# Reading a minibinder's interface with PyrR, one mutant at a time

A leucine on a helix of bacterial PyrR stands out at the site we study here, flanked by an aspartate and close to a strand whose backbone is open to pairing. The bifunctional protein PyrR is our target, and our binder is a 67-residue miniprotein.

Target sequence: MKKILNAKQLDEVLKQLAAQIAADSGREQIVLVGIRRRGIPLAQRLAQFLEKTHHLQVPVGSLDITLYRDDLSKIAEHPIVGKTEISVSLDDKKVYLVDDVLFTGRTIRAAMDALFDLGRPSFIKLLVVVERNGRELPIQSDLKGLSLDVGPKGNVKVKVKEFDEEEGVDVI

Starting binder: MSEDDSVRFRLSNGSELTVYAGKDPRLLRLLKEIKAEADRRGRITARQIRRRLRANGLSMPRVIISR

Structure prediction before any mutation:
Amino acid sequence: MKKILNAKQLDEVLKQLAAQIAADSGREQIVLVGIRRRGIPLAQRLAQFLEKTHHLQVPVGSLDITLYRDDLSKIAEHPIVGKTEISVSLDDKKVYLVDDVLFTGRTIRAAMDALFDLGRPSFIKLLVVVERNGRELPIQSDLKGLSLDVGPKGNVKVKVKEFDEEEGVDVI
Amino acid sequence: MSEDDSVRFRLSNGSELTVYAGKDPRLLRLLKEIKAEADRRGRITARQIRRRLRANGLSMPRVIISR
């Protein structure tokens, strides 16, 4: 296990990413959508920085992509499906889709399918804490905390206190 | 909770979609029409609901999707 970011460093990364959102899109029509599981608390923290530091009130939605996965037939007959909740119309919104790690791109493809069932944003931009090597689809992030080149058996874990005992970014 | 606040759909993919009309009577009326049609056919998708709303000048409002 290799520690890449501690809790303070992760918080600083999220603060920087929120500033990039504020600078990137102006101040209106922004919606954050976190991909279940860890994307949701990350999006909530970004919204807190946007409100506190940048004076932007930004809705946060949650998105479960289980039924949109391209390997659903291989997983289980009755997969555990989480809740999707979007509090505003997505039509003509500047949507920032938030996840912890961009790896193969397959989760993001599924998330975009799910979002387009619900609306037609003016754009969808991808924000991740970590962009790692190993892409299997033509998908990249628009905003990222850091890039990691991870060995073939390595895994990146973004830890948040909502789900983990500590916060940070590790390579396992 | 009042049914006038939301309409629930059993989607073709097995999930349940709850659409919240709030205080918009035109939206609520259309959602109830779509619901009645969906109940007769036995299947509907979120995209079909969205397209129907859009054809009437309405956007998909607050939603919850669950098992």
């Amino acid at each position: 296990m290799k520690k890449i970011l501690n809790a303070k460093q992760l918080d600083e990364v999220l603060k920087q990413l929120a500033a990039q959102i504020a600078a990137d899109s102006g101040r209106e029509q922004i919606v954050l959508v976190g991909i279940r599981r860890r994307g949701i608390p990350l999006a909530q923290r970004l919204a807190q920085f946007l409100e506190k530091t940048h004076h932007l009130q930004v809705p946060v939605g949650s998105l479960d992509i289980t039924l949109y996965r391209d390997d659903l037939s291989k997983i289980a007959e009755h997969p555990i499906v989480g809740k999707t909740e979007i509090s505003v119309s997505l039509d003509d919104k500047k949507v920032y889709l938030v996840d912890d790690v961009l790896f193969t791109g397959r989760t993001i493809r599924a998330a975009m399918d799910a979002l387009f069932d619900l609306g037609r944003p003016s754009f969808i931009k991808l924000l991740v804490v970590v962009e790692r090597n190993g892409r299997e689809l033509p998908i990249q992030s628009d905003l990222k905390g850091l890039s990691l080149d991870v060995g073939p058996k390595g895994n990146v874990k973004v830890k948040v206190k909502e789900f983990d005992e500590e916060e940070g970014v590790d390579v396992i | 909770m009042s049914e006038d606040d939301s309409v629930r759909f059993r989607l073709s993919n097995g999930s349940e979609l709850t659409v919240y009309a709030g205080k918009d009577p035109r939206l609520l009326r259309l959602l109830k029409e779509i619901k009645a049609e969906a109940d007769r056919r036995g299947r509907i998708t979120a995209r079909q609901i969205r397209r129907r709303l859009r054809a009437n000048g309405l956007s998909m409002p607050r939603v919850i999707i669950s098992r």

Both structures and outcomes are computed, so every verdict on binding is a prediction drawn from a modelled interface, with no measurement behind it.

That leucine is target L118. At the start, binder V63 and I65 rest against it while their backbone, in the binder's third strand, hydrogen-bonds to target I86 and T84. From the binder's second helix, R47 forms a salt bridge with target D117. Each mutant is made from, and compared with, the best design so far, which we call the working design. Substitutions always refer to the binder.

## A46→K/R67→I

Is A46→K/R67→I predicted to be affinity-enhancing, affinity-reducing or affinity-neutral?

Result: Affinity-reducing, by prediction. Binder A46, in the second helix, only grazes target D117, and the terminal R67 hydrogen-bonds to the backbone of target P79. Lysine might seem to suit the aspartate, but the mutant has no reliable pose, and we cannot tell which substitution is responsible.

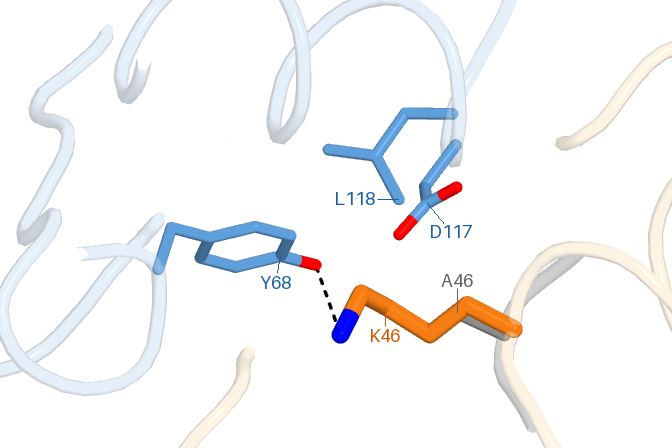
A46→K near target Y68, D117 and L118, with the old side chain gray, the new one orange and target residues blue. Dashes in these pictures mark polar contacts in a single prediction; the text counts only contacts that most of the models share.

## N13→D/I64→M

Would N13→D/I64→M hurt the binder's modelled grip?

Result: Yes, it should weaken binding greatly. Binder N13, in a loop, lies against target L67, and I64, in the third strand, against target K83 and E85. The pair puts a charge beside a leucine and swaps a branched side chain for a flexible one. Either could explain why the model cannot place the mutant.

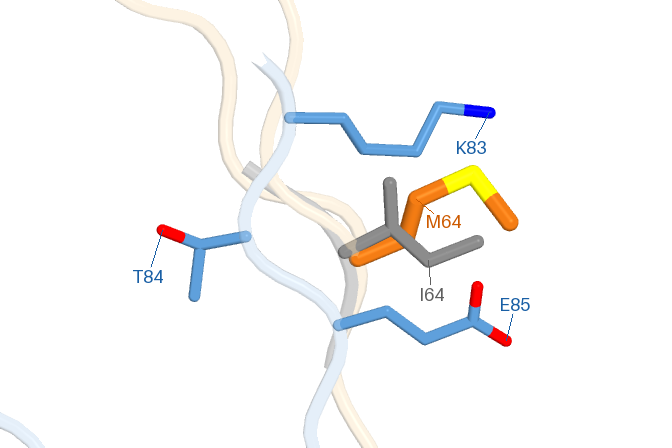
I64→M laid onto the earlier design's pose, beside target K83, T84 and E85.

## R62→H/V63→Y

Do you expect R62→H/V63→Y to improve, impair or maintain binding?

Result: It likely impairs it. Binder R62, just before the strand, forms a salt bridge with target E85, while V63 nestles against target I86 and L118. Histidine is shorter than arginine and mostly uncharged, and tyrosine may be too large for the valine's place. The pose becomes uncertain, and the two effects cannot be separated.

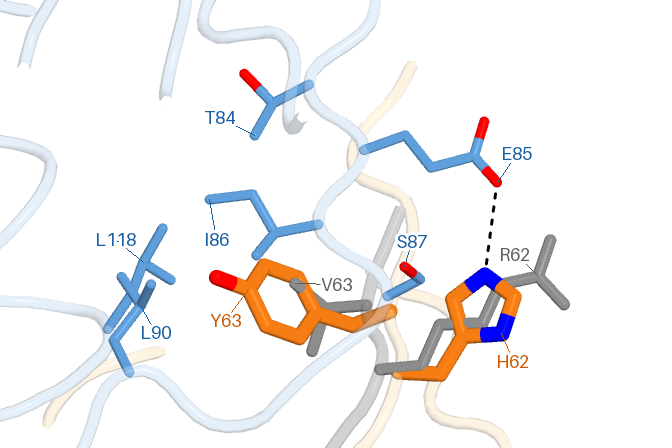
R62→H/V63→Y with target T84, E85, I86, S87, L90 and L118.

## S59→R/I64→R

Where does S59→R/I64→R stand against the working design in predicted binding?

Result: Far behind. Binder S59, in a loop, hydrogen-bonds to target D91, and I64 lies across target K83 and E85. Each arginine has an acidic residue nearby, yet no dependable complex emerges. Offering an opposite charge is evidently not enough here.

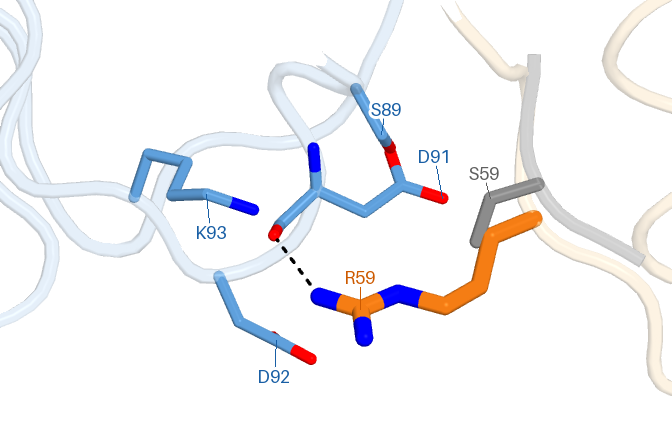
S59→R with target S89, D91, D92 and K93.

## I65→S

How would you categorise the predicted effect of I65→S on affinity?

Result: Strongly affinity-reducing in the model. Binder I65 pairs its backbone with target T84 and presses its side chain against target T84 and L118. Serine could make the same backbone bond, yet the binder no longer docks convincingly. This suggests that the pairing needs isoleucine's nonpolar bulk, and perhaps its preference for strands.

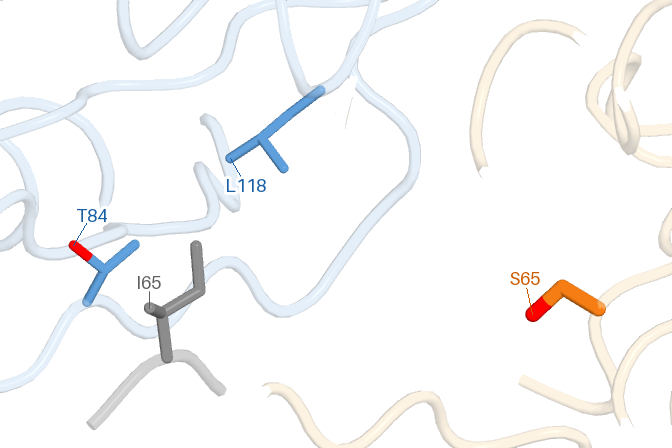
I65→S laid onto the earlier design's pose, beside target T84 and L118.

## I64→F/I65→A

Would I64→F/I65→A loosen the predicted hold on PyrR?

Result: Yes, it should loosen it considerably. Neighbours in a strand point opposite ways, so a larger ring near target K83 and E85 is unlikely to replace the bulk lost near target T84 and L118. No trustworthy pose remains. That fits the serine result, although the phenylalanine may contribute.

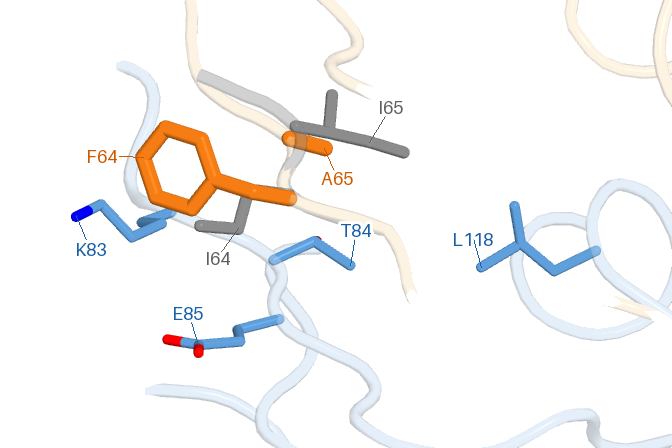
I64→F/I65→A laid onto the earlier design's pose, with target K83, T84, E85 and L118.

## N13→D

Should N13→D alone improve, impair or maintain modelled binding?

Result: It likely impairs it severely, leaving the binder's placement unresolved. Aspartate has nearly the shape of asparagine, so the probable cost is a negative charge against nonpolar target L67. This substitution is enough to account for the earlier N13→D/I64→M loss, which leaves the methionine's effect unknown.

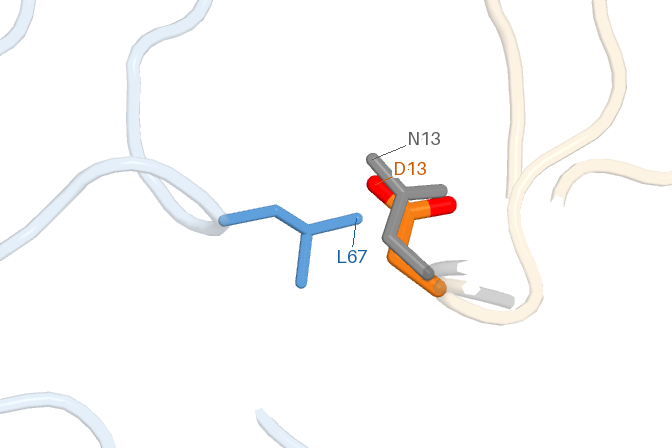
N13→D laid onto the earlier design's pose, next to target L67.

## R47→E

Where does R47→E fall relative to the working design?

Result: Behind it in predicted binding. Binder R47 forms the salt bridge with target D117, and glutamate would bring two negative charges together. Repulsion is a reasonable explanation, though the new pose is too doubtful to show it.

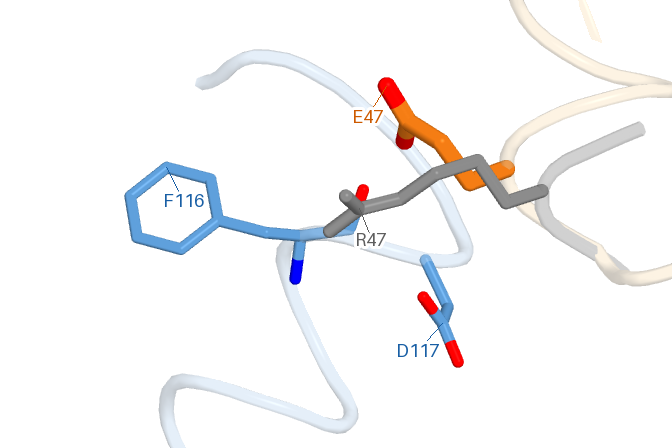
R47→E near target F116 and D117.

## V63→N/I65→W

Would you class V63→N/I65→W as enhancing, reducing or neutral for computed affinity?

Result: Sharply affinity-reducing, as computed. Both original residues pair with the target strand and touch target L118. Asparagine brings a polar group into that nonpolar patch, and tryptophan may crowd it. The model settles on no clear arrangement, so neither can be singled out.

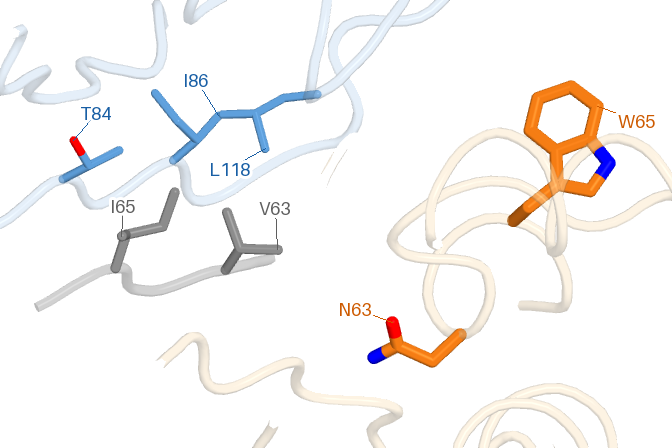
V63→N/I65→W laid onto the earlier design's pose, with target T84, I86 and L118.

## R62→Y

Would R62→Y hurt the binder's predicted grip?

Result: No, it should improve it greatly. The salt bridge with target E85 gives way to a hydrogen bond, and the tyrosine lies against both target E85 and S87, where arginine leaned only on S87. A rigid ring may cover this stretch of strand better while keeping a polar link. The gain comes even though binder V63 loses its side-chain contact with target I86. This mutant becomes the working design.

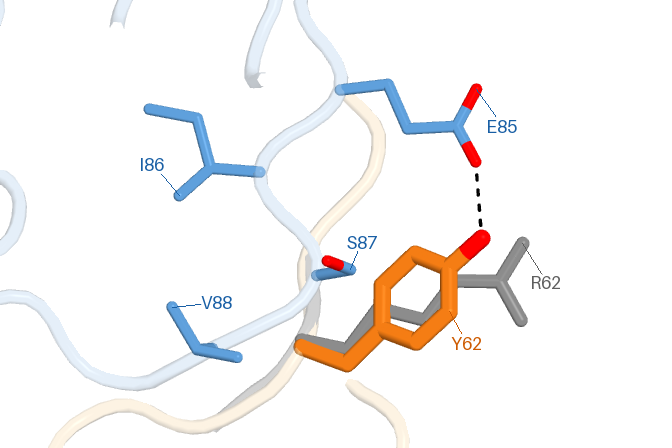
R62→Y with target E85, I86, S87 and V88.

## S66→R/R67→I

Is S66→R/R67→I likely to improve, impair or maintain binding?

Result: It likely improves it. In the working design, binder S66 has no lasting target contact and R67 merely brushes target V81. The new I67 settles against target L67, I80 and G82 and adds a backbone hydrogen bond with G82, extending the pairing. The new R66 lies along target K83 despite their like charges, so its contribution is unclear.

Both substitutions carry forward. R67→I also appeared in the losing A46→K mutant, but with a different partner and without Y62.

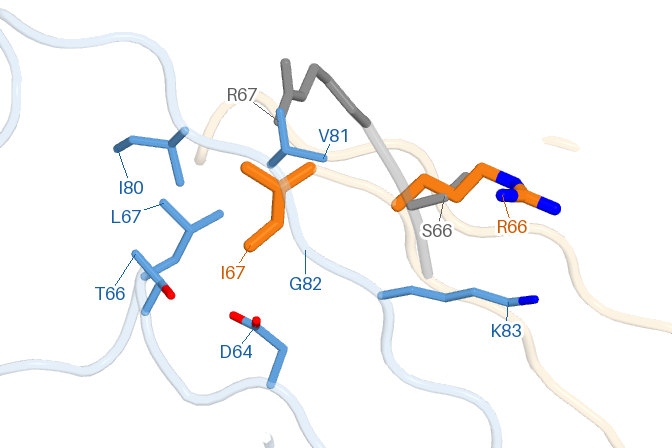
S66→R/R67→I with target D64, T66, L67, I80, V81, G82 and K83.

## S59→T/V63→I

How does S59→T/V63→I compare with the working design in modelled binding?

Result: It falls far behind. Each substitution adds just one carbon, at binder S59 beside target D91 and at V63 beside target L118. Even so, the mutant has no credible pose, which hints that at least one of these places is a tight fit.

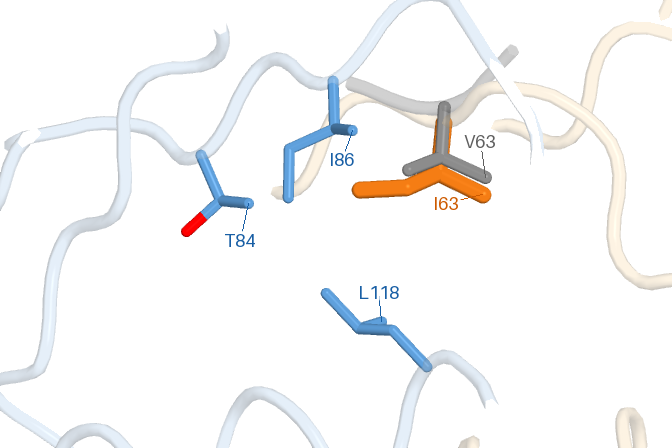
V63→I with target T84, I86 and L118.

## S59→T

Which predicted category fits S59→T alone: enhancing, reducing or neutral?

Result: Affinity-reducing, in the prediction. Threonine still touches target D91, but its hydrogen bond goes to target S89 instead. Binder V63 and I65 regain contact with target I86 and L118, respectively, without making up the loss, so the bond to D91 appears valuable. The drop is smaller than for the preceding pair, suggesting that V63→I adds a cost there.

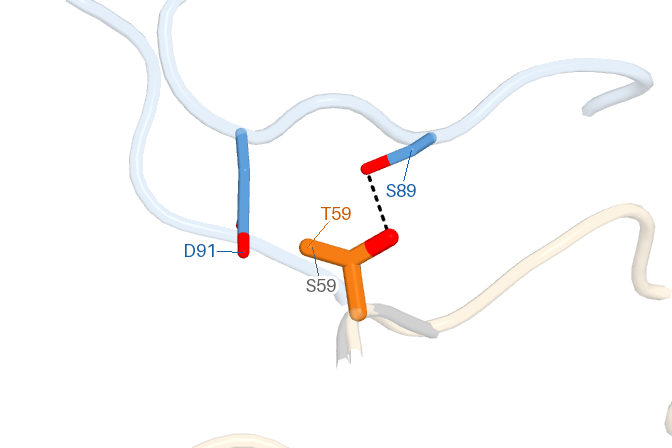
S59→T with target S89 and D91.

## I67→R

Would I67→R weaken the computed grip on the target?

Result: Yes, it should weaken it greatly. The restored arginine only skims target L67, I80 and G82, and the backbone bond with G82 disappears. Because binder R66 stays in place, this mutant isolates the value of I67, whose compact nonpolar side chain seems to anchor the chain's end.

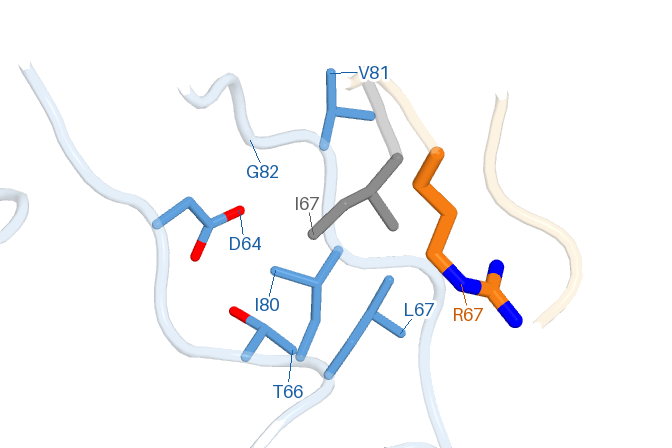
I67→R with target D64, T66, L67, I80, V81 and G82.

## M60→K

What is your estimate for M60→K: improved, impaired or maintained binding?

Result: Likely much impaired, with no well-defined complex. Binder M60, in a loop, makes only glancing contact with target S89, D117 and L118, which does not explain so large a loss. Methionine may support the loop's shape, or a charge may be poorly tolerated near the leucine.

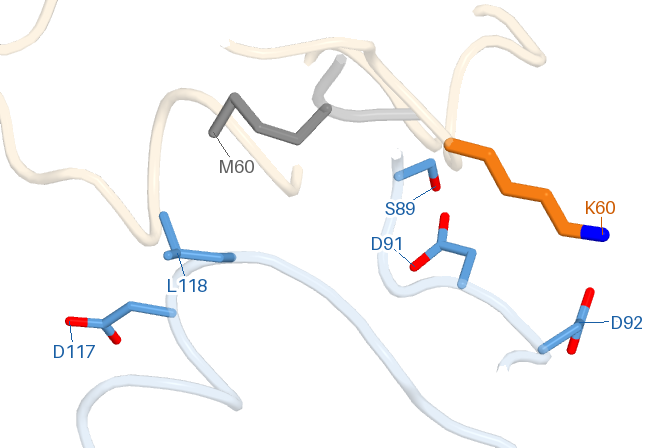
M60→K laid onto the earlier design's pose, with target S89, D91, D92, D117 and L118.

## R50→W

Where would R50→W stand beside the working design?

Result: Far behind in predicted binding. Binder R50 reaches from the second helix across target L118 and G119 and hydrogen-bonds to the backbone of target F116. Tryptophan probably cannot reproduce that slender reach and polar tip, and the model finds no secure placement.

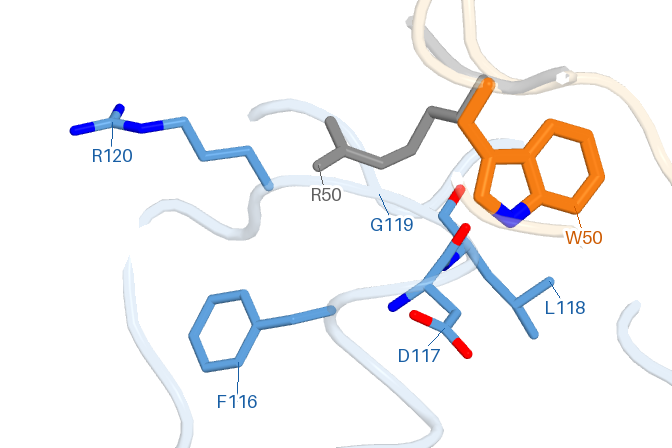
R50→W laid onto the earlier design's pose, with target F116, D117, L118, G119 and R120.

## S12→D/V63→I

Is S12→D/V63→I expected to enhance affinity, reduce it or leave it unchanged?

Result: It is expected to reduce it greatly. Binder position 12, in a loop, has no persistent target contact before or after. I63 keeps the backbone bond with target I86 but loses valine's contact with target L118, while binder I67 lets go of target G82. The larger side chain may shift the strand, though the aspartate could also act indirectly.

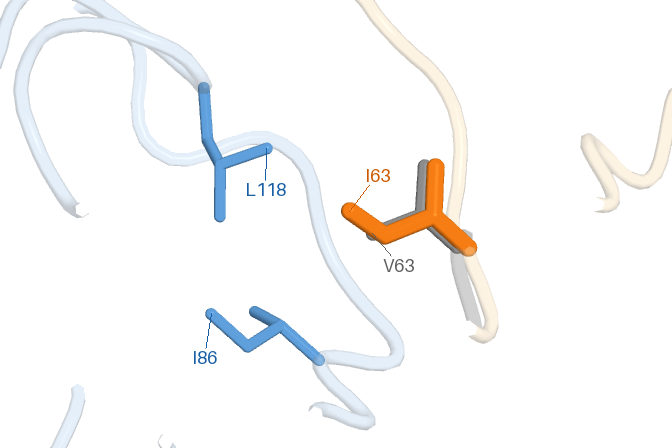
V63→I with target I86 and L118.

## R47→S

Would R47→S hurt the modelled hold on PyrR?

Result: Yes, it should weaken binding. Serine scarcely reaches target D117, and the salt bridge is gone. Since removing the charge is costly, as reversing it was, the attraction itself probably matters.

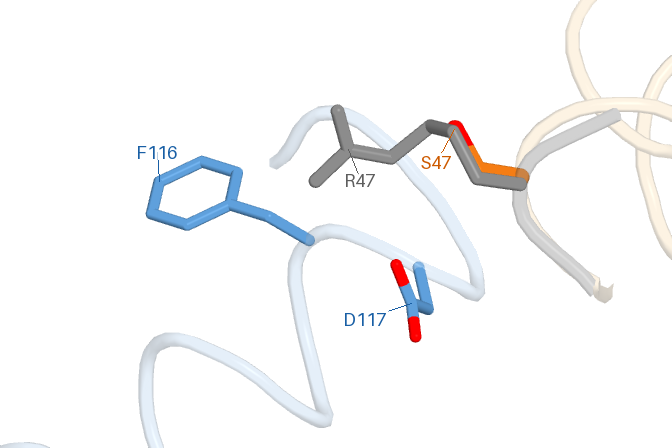
R47→S near target F116 and D117.

## What PyrR asks of a binder

The best design overall carries R62→Y/S66→R/R67→I. It has a well-defined modelled interface and is predicted to bind far better than the start.

Final binder: MSEDDSVRFRLSNGSELTVYAGKDPRLLRLLKEIKAEADRRGRITARQIRRRLRANGLSMPYVIIRI

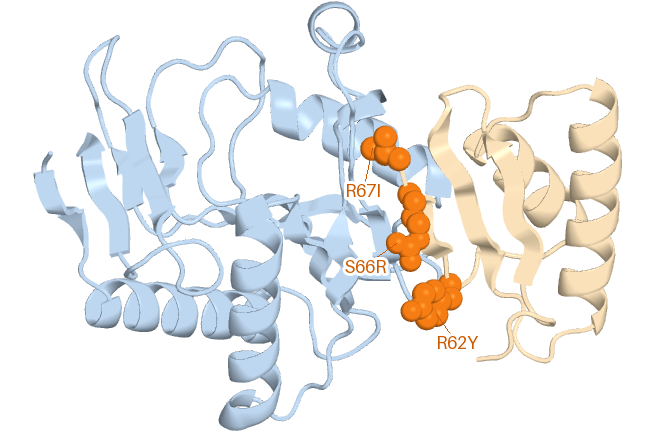
The whole final complex, with the target pale blue, the binder pale orange and the side chains that differ from the start as orange spheres.

The predictions favor a binder strand paired with target G82, T84 and I86 through binder I67, I65 and V63, all branched and nonpolar. Binder Y62 supplies a ring and a hydrogen bond at target E85. Binder I64 and R66 lie by target K83, but neither is tested alone.

Around that strand, the predictions favor a positive charge at binder position 47 for target D117, arginine at 50 along target L118 and G119, and serine at 59 for target D91. Binder R54 also forms a salt bridge with target D91, though no mutant probes it.

They disfavor aspartate at binder position 13, lysine at 60, tryptophan at 50, a small polar residue at 65 and arginine at 67. Every mutant that replaces binder V63 also loses ground, always alongside another substitution, so the predictions favor keeping valine beside target L118.